# Editing a nanobody against an arginine repressor

The target was an arginine repressor from the FCB group of bacteria: MSTKQYRQETIRKMIEQGHFHTQREIIAVLTKKGIQINQGTLSKDFKALHVLKIRASDGRFKYVIPRYYSSETQDELVEREVRDFVAGVEDATNMVVLKTSAGHASGVCETIDRAAWPEVVGTIAGENTILLISKSPQQAKKLKKRIEKILEDKRDTL

The starting binder was this nanobody: QVQLQESGGGLVQPGGSLRLSCAASGFTFSNYGMSWVRQAPGEGREWVSYIIFNSIQIYYADSVKGRFTIARDNVKNTLYLLMDSLKSDDTAVYYCARSRRFSFRYGNLDTLAVWGQGTQVTVSS

The predicted pose of the binder on its target:
Amino acid sequence: MSTKQYRQETIRKMIEQGHFHTQREIIAVLTKKGIQINQGTLSKDFKALHVLKIRASDGRFKYVIPRYYSSETQDELVEREVRDFVAGVEDATNMVVLKTSAGHASGVCETIDRAAWPEVVGTIAGENTILLISKSPQQAKKLKKRIEKILEDKRDTL
Amino acid sequence: QVQLQESGGGLVQPGGSLRLSCAASGFTFSNYGMSWVRQAPGEGREWVSYIIFNSIQIYYADSVKGRFTIARDNVKNTLYLLMDSLKSDDTAVYYCARSRRFSFRYGNLDTLAVWGQGTQVTVSS
Repeated sequence: MSTKQYRQETIRKMIEQGHFHTQREIIAVLTKKGIQINQGTLSKDFKALHVLKIRASDGRFKYVIPRYYSSETQDELVEREVRDFVAGVEDATNMVVLKTSAGHASGVCETIDRAAWPEVVGTIAGENTILLISKSPQQAKKLKKRIEKILEDKRDTL
Repeated sequence: QVQLQESGGGLVQPGGSLRLSCAASGFTFSNYGMSWVRQAPGEGREWVSYIIFNSIQIYYADSVKGRFTIARDNVKNTLYLLMDSLKSDDTAVYYCARSRRFSFRYGNLDTLAVWGQGTQVTVSS
């Protein structure tokens, strides 16, 4: 793997798996990993990786790679989407209710559908709410625990 | 082990301001939604405000909307209630309370599992 290939793959994984609000934050992390880079080179790498700046659920901007260009597996994408946009989880008999950021329920729901989790019989999404349907209350509790495990906080300290 | 400890209560004149704090320990604070609940003399407990575990959703009882502000600091494991334009009706013991892990439900006291000891707020001239 070339130095450029290694740098760009490192940036890609950082953006896919982390929360970065400024280019300076990204440069700081790259420096700690032994990768020397200036903003000009980072901007060229962002273009090559198709990096966008979007508004996240906390109202701050963050850097993302659109799903079309992402190297993430379906499992990694589900975990990131749940972590980024799910605001809470509750079970109700054989159902699990997810609250999301406004406007993100459909995208998160589609990602969950593609994961094909055995606890999920079907799903429906509104604007800020996802209903996940299980075969039984026991399956719903298992599904709730799966979501909670993804949400489990090892908070970024920045 | 699990503890919630309120502070910042006191005597204040009508129209005054007060900031309550709630120090949390013994659990992963950032995984839980947090509420303020108050109890006026001779009354039942009244839910006041809720903030979800990651701060993106905040709710208030109608009686305090526009006057009170809930906030949290997940680095310091501290919940806050900023109270402005205080009225005599705001006189109560104020409790910090914790929801179930990653819950989004609010406004009903039976959703609250862990409670602090309370701090007295008295609004009188």

Residues are numbered sequentially along each chain, without an antibody numbering scheme. Nothing here was measured: all structures and binding outcomes are computed predictions.

The site on the target centred on a strand running from Ala87 to Glu90, with Val97 and Lys99 on a neighbouring strand. Beside it lay a largely acidic stretch near the target's C-terminus, including Glu148, Leu151, Glu152, Asp153 and Asp156. Of the nanobody's three binding loops, CDR1 sat by target Asp153, CDR2 covered target Ala87, and CDR3 reached both the strands and the acidic stretch.

## Round 1: Arg101Lys

Arg101Lys, in CDR3, was expected to enhance affinity over the starting design. The arginine had formed a salt bridge with target Glu148, whereas the lysine paired with target Glu152. The shorter side chain may have suited that partner better, even though binder Arg100 now sat near the like charge of target Lys144. This variant became the running best.

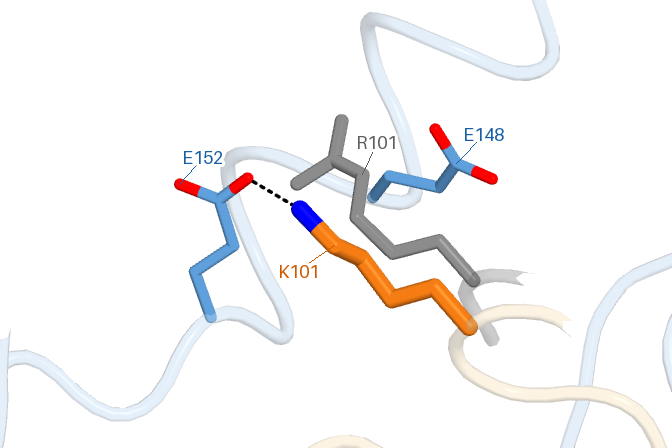
Arg101Lys beside target Glu148 and Glu152, with the old side chain in gray, the new one in orange and target residues in blue. The close-ups each come from a single predicted structure, whose polar contacts are dashed; the text follows the consensus of the predictions, so the two can differ.

## Round 2: Phe102Gly

A large reduction in affinity was expected from Phe102Gly, next along CDR3. The phenylalanine had rested against target Glu148, Leu151 and Glu152 while its backbone hydrogen-bonded to that of target Val89. With glycine, the binder could not be placed reliably. Glycine keeps the backbone groups for that bond, so the likely cause was the missing ring, added flexibility or both. Phe102 stayed.

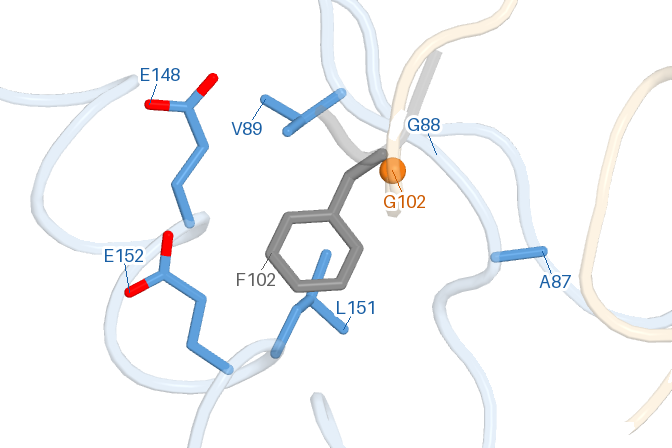
Phe102Gly with target Val89, Glu148, Leu151 and Glu152.

## Round 3: Ser103Gly

Ser103Gly, also in CDR3, was expected to reduce affinity and was dropped. The serine had made a hydrogen bond to target Glu90, and the variant had no dependable binding pose. Removing the hydroxyl and loosening the backbone could each have unsettled the loop.

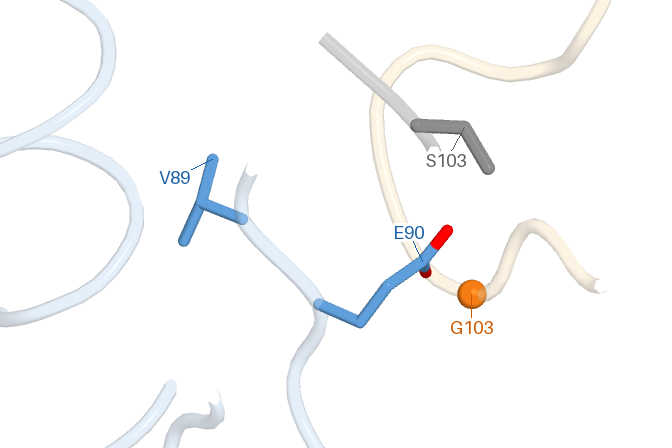
Ser103Gly, laid onto the earlier design's pose, near target Val89 and Glu90.

## Round 4: Phe104Ile

With Phe104Ile in CDR3, expected affinity fell. The ring had lain across target Gly88, Val89, Glu90, Val97 and Lys99, while the variant's position on the target was uncertain. Isoleucine is hydrophobic too, but its branched shape probably covered this patch less well. The running best was unchanged.

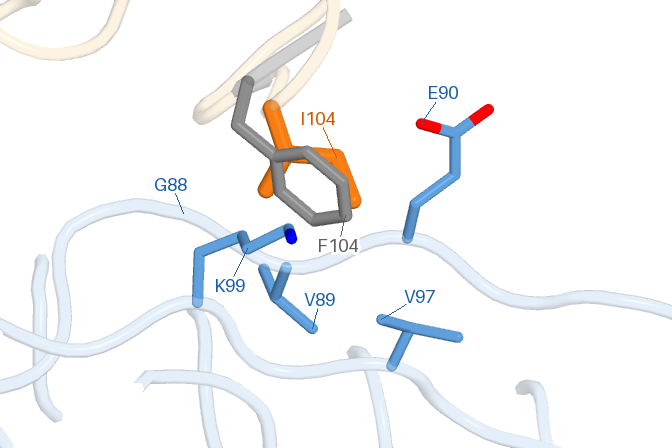
Phe104Ile with target Gly88, Val89, Glu90, Val97 and Lys99.

## Round 5: Thr28Lys

The CDR1 edit Thr28Lys was expected to leave affinity about the same. Threonine had leaned on target Asp156, and lysine only grazed it. Although the charges were complementary, no salt bridge appeared, and the edit was not kept.

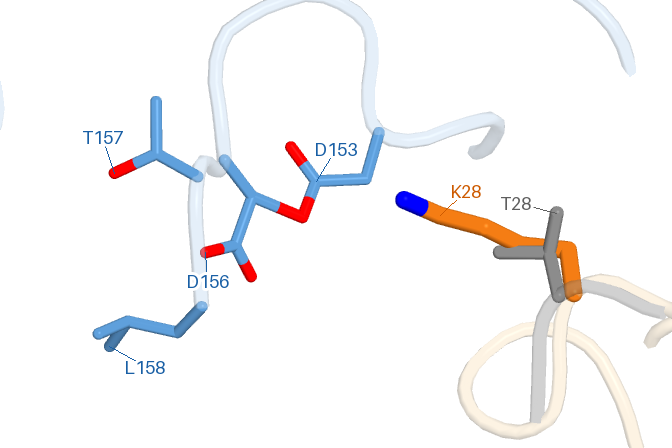
Thr28Lys near target Asp153, Asp156, Thr157 and Leu158.

## Round 6: Phe104Arg

Back in CDR3, Phe104Arg was expected to reduce affinity sharply. The ring's packing across the target strands gave way to a complex too uncertain to interpret. A flexible, positive side chain was plausibly a poor match for a patch containing hydrophobic Val97 and positive Lys99 of the target. Phe104 remained.

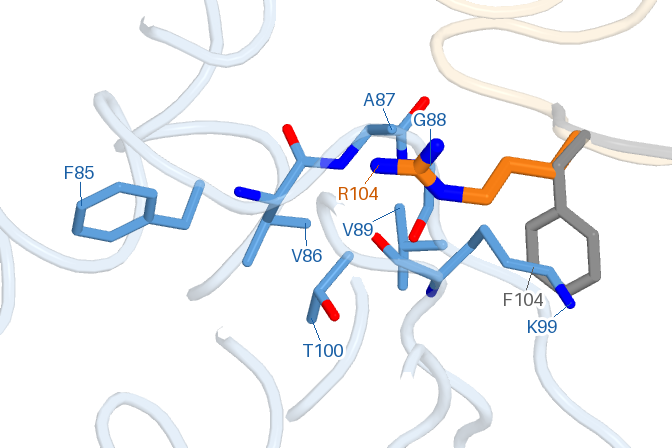
Phe104Arg, superimposed on the earlier design's pose, with target Phe85 to Val89, Lys99 and Thr100.

## Round 7: Gly26Met and Ser103Val

Together, Gly26Met in CDR1 and Ser103Val in CDR3 were expected to reduce affinity, and neither was retained. Binder Gly26 had made no lasting contact, Ser103 had bonded to target Glu90, and the variant yielded no trustworthy pose. Valine's lack of a hydroxyl would fit round 3, but the two edits' effects could not be separated.

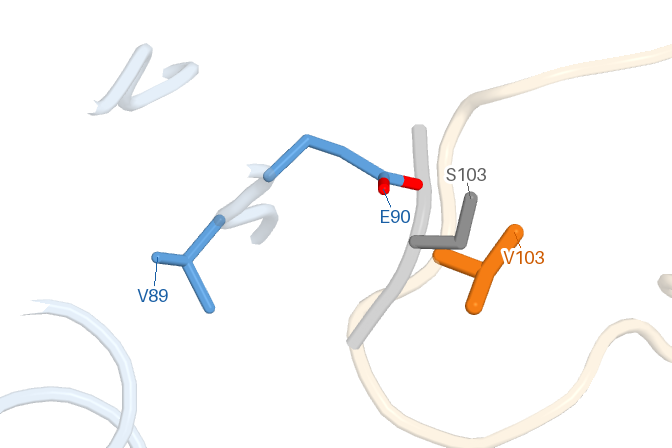
Ser103Val beside target Val89 and Glu90.

## Round 8: Gln57Leu

Gln57Leu, in CDR2, was expected to enhance affinity. Glutamine had only brushed target Ala87 and Thr100. Leucine settled against target Ala87 and Lys99, and binder Ile56 also gained contact with that alanine. A nonpolar side chain probably suited the alanine's methyl group and the lysine's hydrocarbon stem. Leu57 joined Lys101 in the running best.

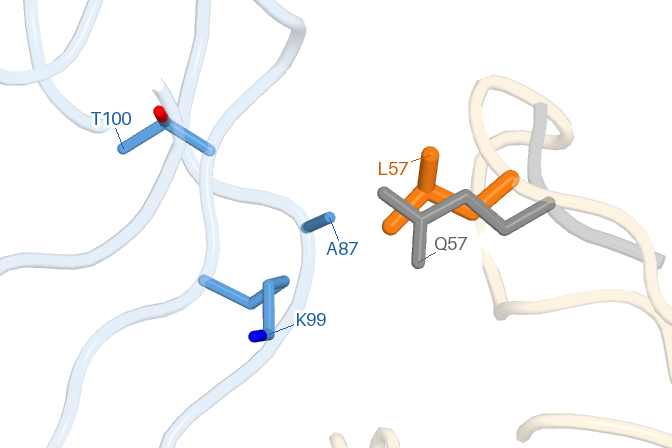
Gln57Leu with target Ala87, Lys99 and Thr100.

## Round 9: Ser30Lys and Asn31Tyr

The CDR1 pair Ser30Lys and Asn31Tyr enhanced expected affinity, and both were carried forward. Serine had touched and hydrogen-bonded to target Asp153, whereas lysine formed salt bridges with target Asp153 and Asp156. Tyrosine kept the asparagine's hydrogen bond to the backbone of target Asp153, adding packing against target Glu152 and a hydrogen bond to target Asp156. Both longer side chains engaged more of the acidic stretch, so this round alone could credit neither.

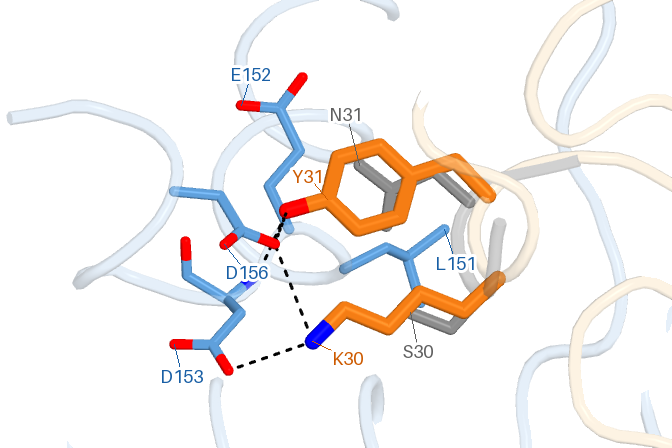
Ser30Lys and Asn31Tyr with target Leu151, Glu152, Asp153 and Asp156.

## Round 10: Tyr31Asn

Tyr31Asn, which restored asparagine while keeping binder Lys30, was expected to reduce affinity. The hydrogen bonds to target Asp153 and Asp156 disappeared, leaving a faint contact with target Glu152. This isolated a contribution from the tyrosine, which stayed, but left the lysine's own value open.

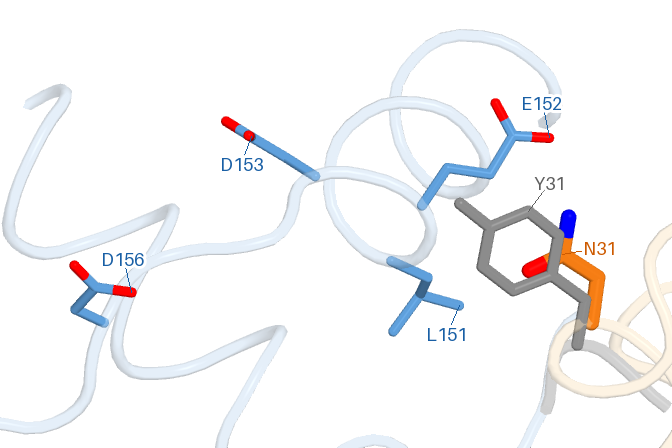
Tyr31Asn beside target Leu151, Glu152, Asp153 and Asp156.

## Round 11: Arg105Asp

Reversing a CDR3 charge with Arg105Asp was expected to reduce affinity. Arginine had rested on target Glu90. Aspartate made a backbone hydrogen bond to that residue but also brought a negative charge close to it, and repulsion probably outweighed the bond. The edit was set aside.

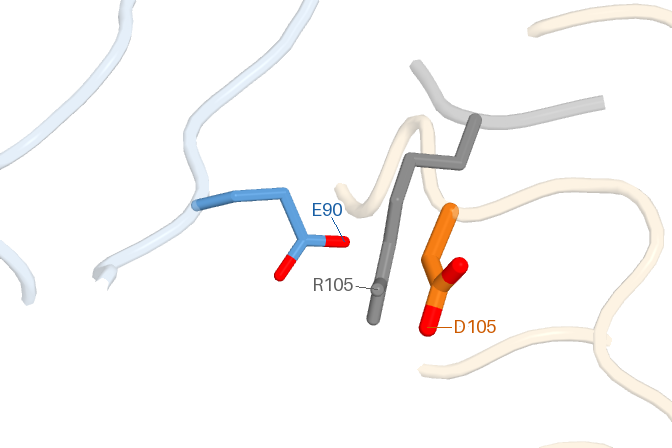
Arg105Asp next to target Glu90.

## Round 12: Ile52Ser

Ile52Ser, in CDR2, was expected to enhance affinity greatly and entered the running best. Isoleucine had pressed against target Ala87, which serine hardly reached, while binder Ile56 gained packing against target Ser101. A smaller residue may have let the loop settle more comfortably, but the contacts alone did not explain so large a gain.

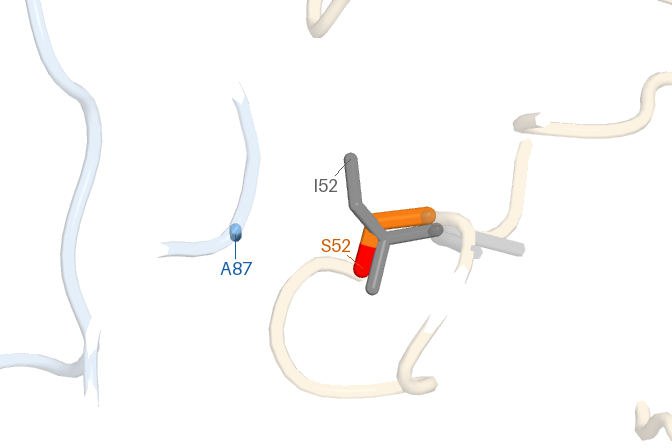
Ile52Ser next to target Ala87.

## Round 13: Tyr31Ala

Reduced affinity was expected from Tyr31Ala in CDR1, so it was not adopted. Alanine kept none of the tyrosine's contacts with target Glu152, Asp153 and Asp156. Binder Lys30 also lost its salt bridges to those aspartates, suggesting that the residue at position 31 influenced how its neighbour sat.

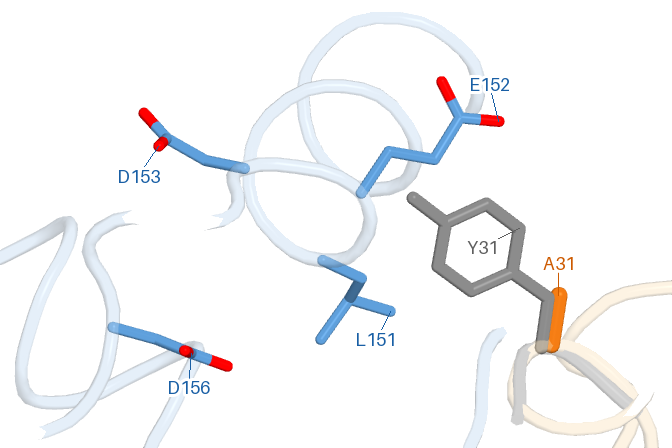
Tyr31Ala with target Leu151, Glu152, Asp153 and Asp156.

## Round 14: Arg105Ala

Arg105Ala in CDR3 made little difference to expected affinity, and the running best kept arginine. Packing against target Glu90 dwindled to a light touch. Read alongside round 11, this suggested that the arginine contributed little and that aspartate's penalty came from its negative charge.

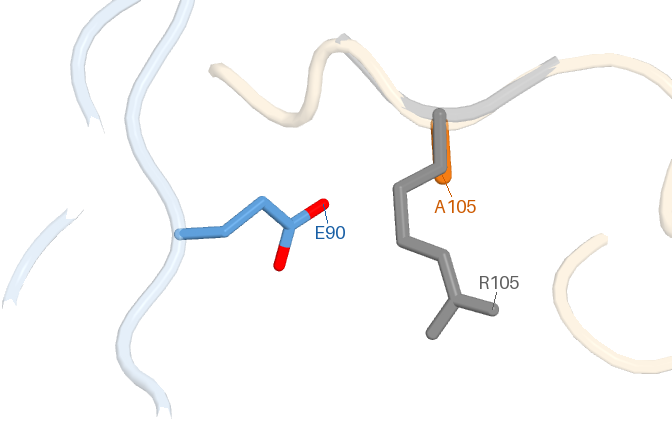
Arg105Ala beside target Glu90.

## Round 15: Phe104Leu

The CDR3 edit Phe104Leu was expected to reduce affinity and was discarded. Leucine still contacted target Gly88, Val89, Val97 and Lys99, reached target Leu98, and traded packing against target Glu90 for a backbone hydrogen bond. These contacts showed no obvious deficit. Since isoleucine and arginine had also fallen short, the flat aromatic ring itself probably mattered.

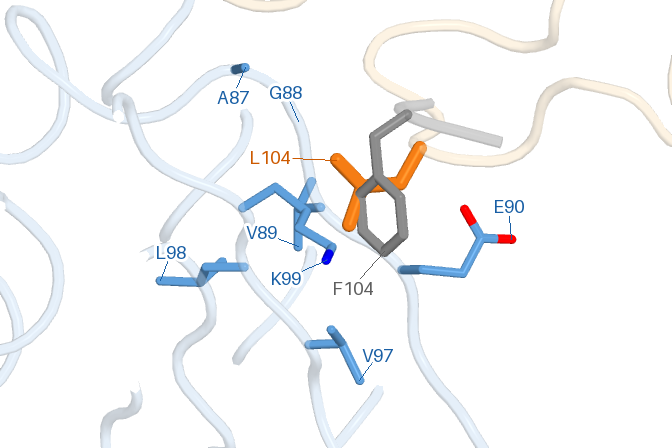
Phe104Leu with target Ala87 to Glu90 and Val97 to Lys99.

## Round 16: Tyr31Gln and Ile56Val

Combining Tyr31Gln in CDR1 with Ile56Val in CDR2 was expected to reduce affinity steeply. Glutamine lost the tyrosine's hydrogen bonds and merely skimmed target Glu152, and binder Lys30 lost its salt bridge to target Asp153. Valine retained the isoleucine's contacts with target Ala87 and Ser101 but no longer reached target Phe85. Either loop could have contributed to the drop, and neither edit was kept.

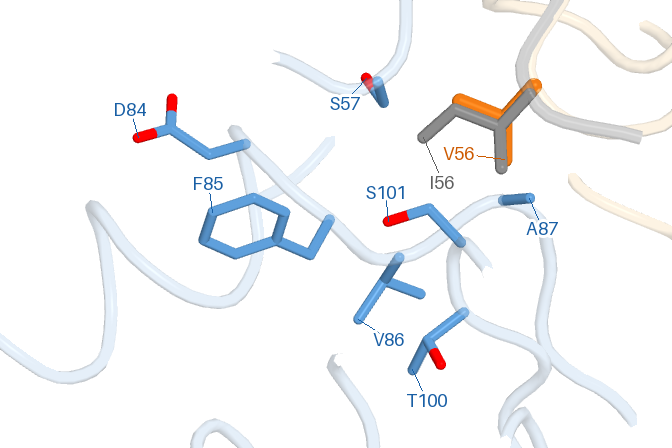
Ile56Val among target residues including Phe85, Ala87 and Ser101.

## Round 17: Lys30His and Phe53Ile

Expected affinity declined with Lys30His in CDR1 and Phe53Ile in CDR2. Histidine made no stable contact where lysine had bridged to target Asp153 and Asp156, and binder Tyr31 lost its hydrogen bonds to the same residues. Isoleucine kept the phenylalanine's contact with target Ala87 but gave up target Leu151. Lost charge and lost packing were both plausible causes, and the pair was rejected.

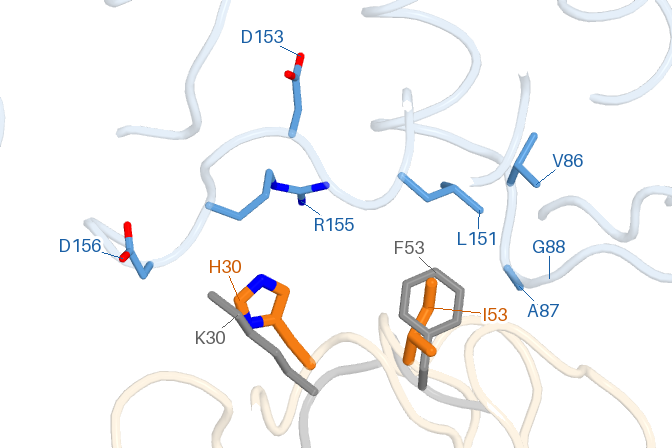
Lys30His and Phe53Ile with target Ala87, Leu151, Asp153, Arg155 and Asp156.

## Round 18: Tyr31Ser

Tyr31Ser, in CDR1, was expected to reduce affinity. The tyrosine's contacts with target Glu152, Asp153 and Asp156 vanished, as did the salt bridges of binder Lys30. Serine offered a hydroxyl, but apparently lacked the reach and packing surface of the ring. Tyr31 stayed.

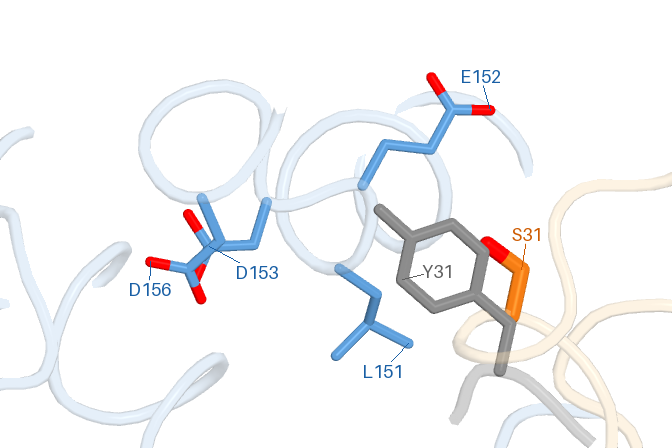
Tyr31Ser near target Leu151, Glu152, Asp153 and Asp156.

## The final design: Ser30Lys, Asn31Tyr, Ile52Ser, Gln57Leu and Arg101Lys

The best design overall was the one from round 12: QVQLQESGGGLVQPGGSLRLSCAASGFTFKYYGMSWVRQAPGEGREWVSYISFNSILIYYADSVKGRFTIARDNVKNTLYLLMDSLKSDDTAVYYCARSRKFSFRYGNLDTLAVWGQGTQVTVSS

Its five edits together were expected to enhance affinity greatly over the start, and its interface was predicted with confidence.

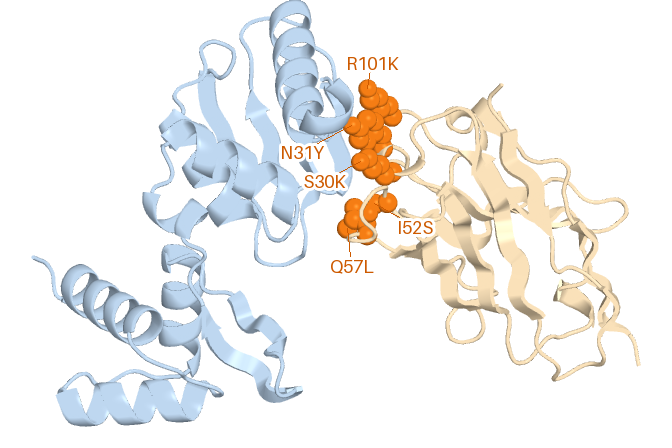
The whole final complex, with the target in pale blue, the binder in pale orange and side chains that differ from the start as orange spheres.

## What this target wants from a binder

In CDR3, the predictions favored Phe102 against target Glu148, Leu151 and Glu152, with its backbone bonded to target Val89. Next to it, they favored the hydroxyl of Ser103 for target Glu90 and the ring of Phe104 across the strands. Binder position 101 did better with lysine, paired with target Glu152, than with arginine.

In CDR1, tyrosine at position 31 was preferred for the acidic stretch, probably because it could both pack and hydrogen-bond. Binder Lys30 supplied a complementary charge, although it was never tested alone. In CDR2, the favored arrangement placed hydrophobic Phe53, Ile56 and Leu57 around target Ala87, with a small serine at binder position 52. Of those four positions, only 52 and 57 were edited singly.

The predictions argued against glycine at binder positions 102 and 103, aliphatic residues or arginine at 104, and smaller side chains at 31. Position 105 tolerated alanine, but a negative charge there, next to target Glu90, was disfavored.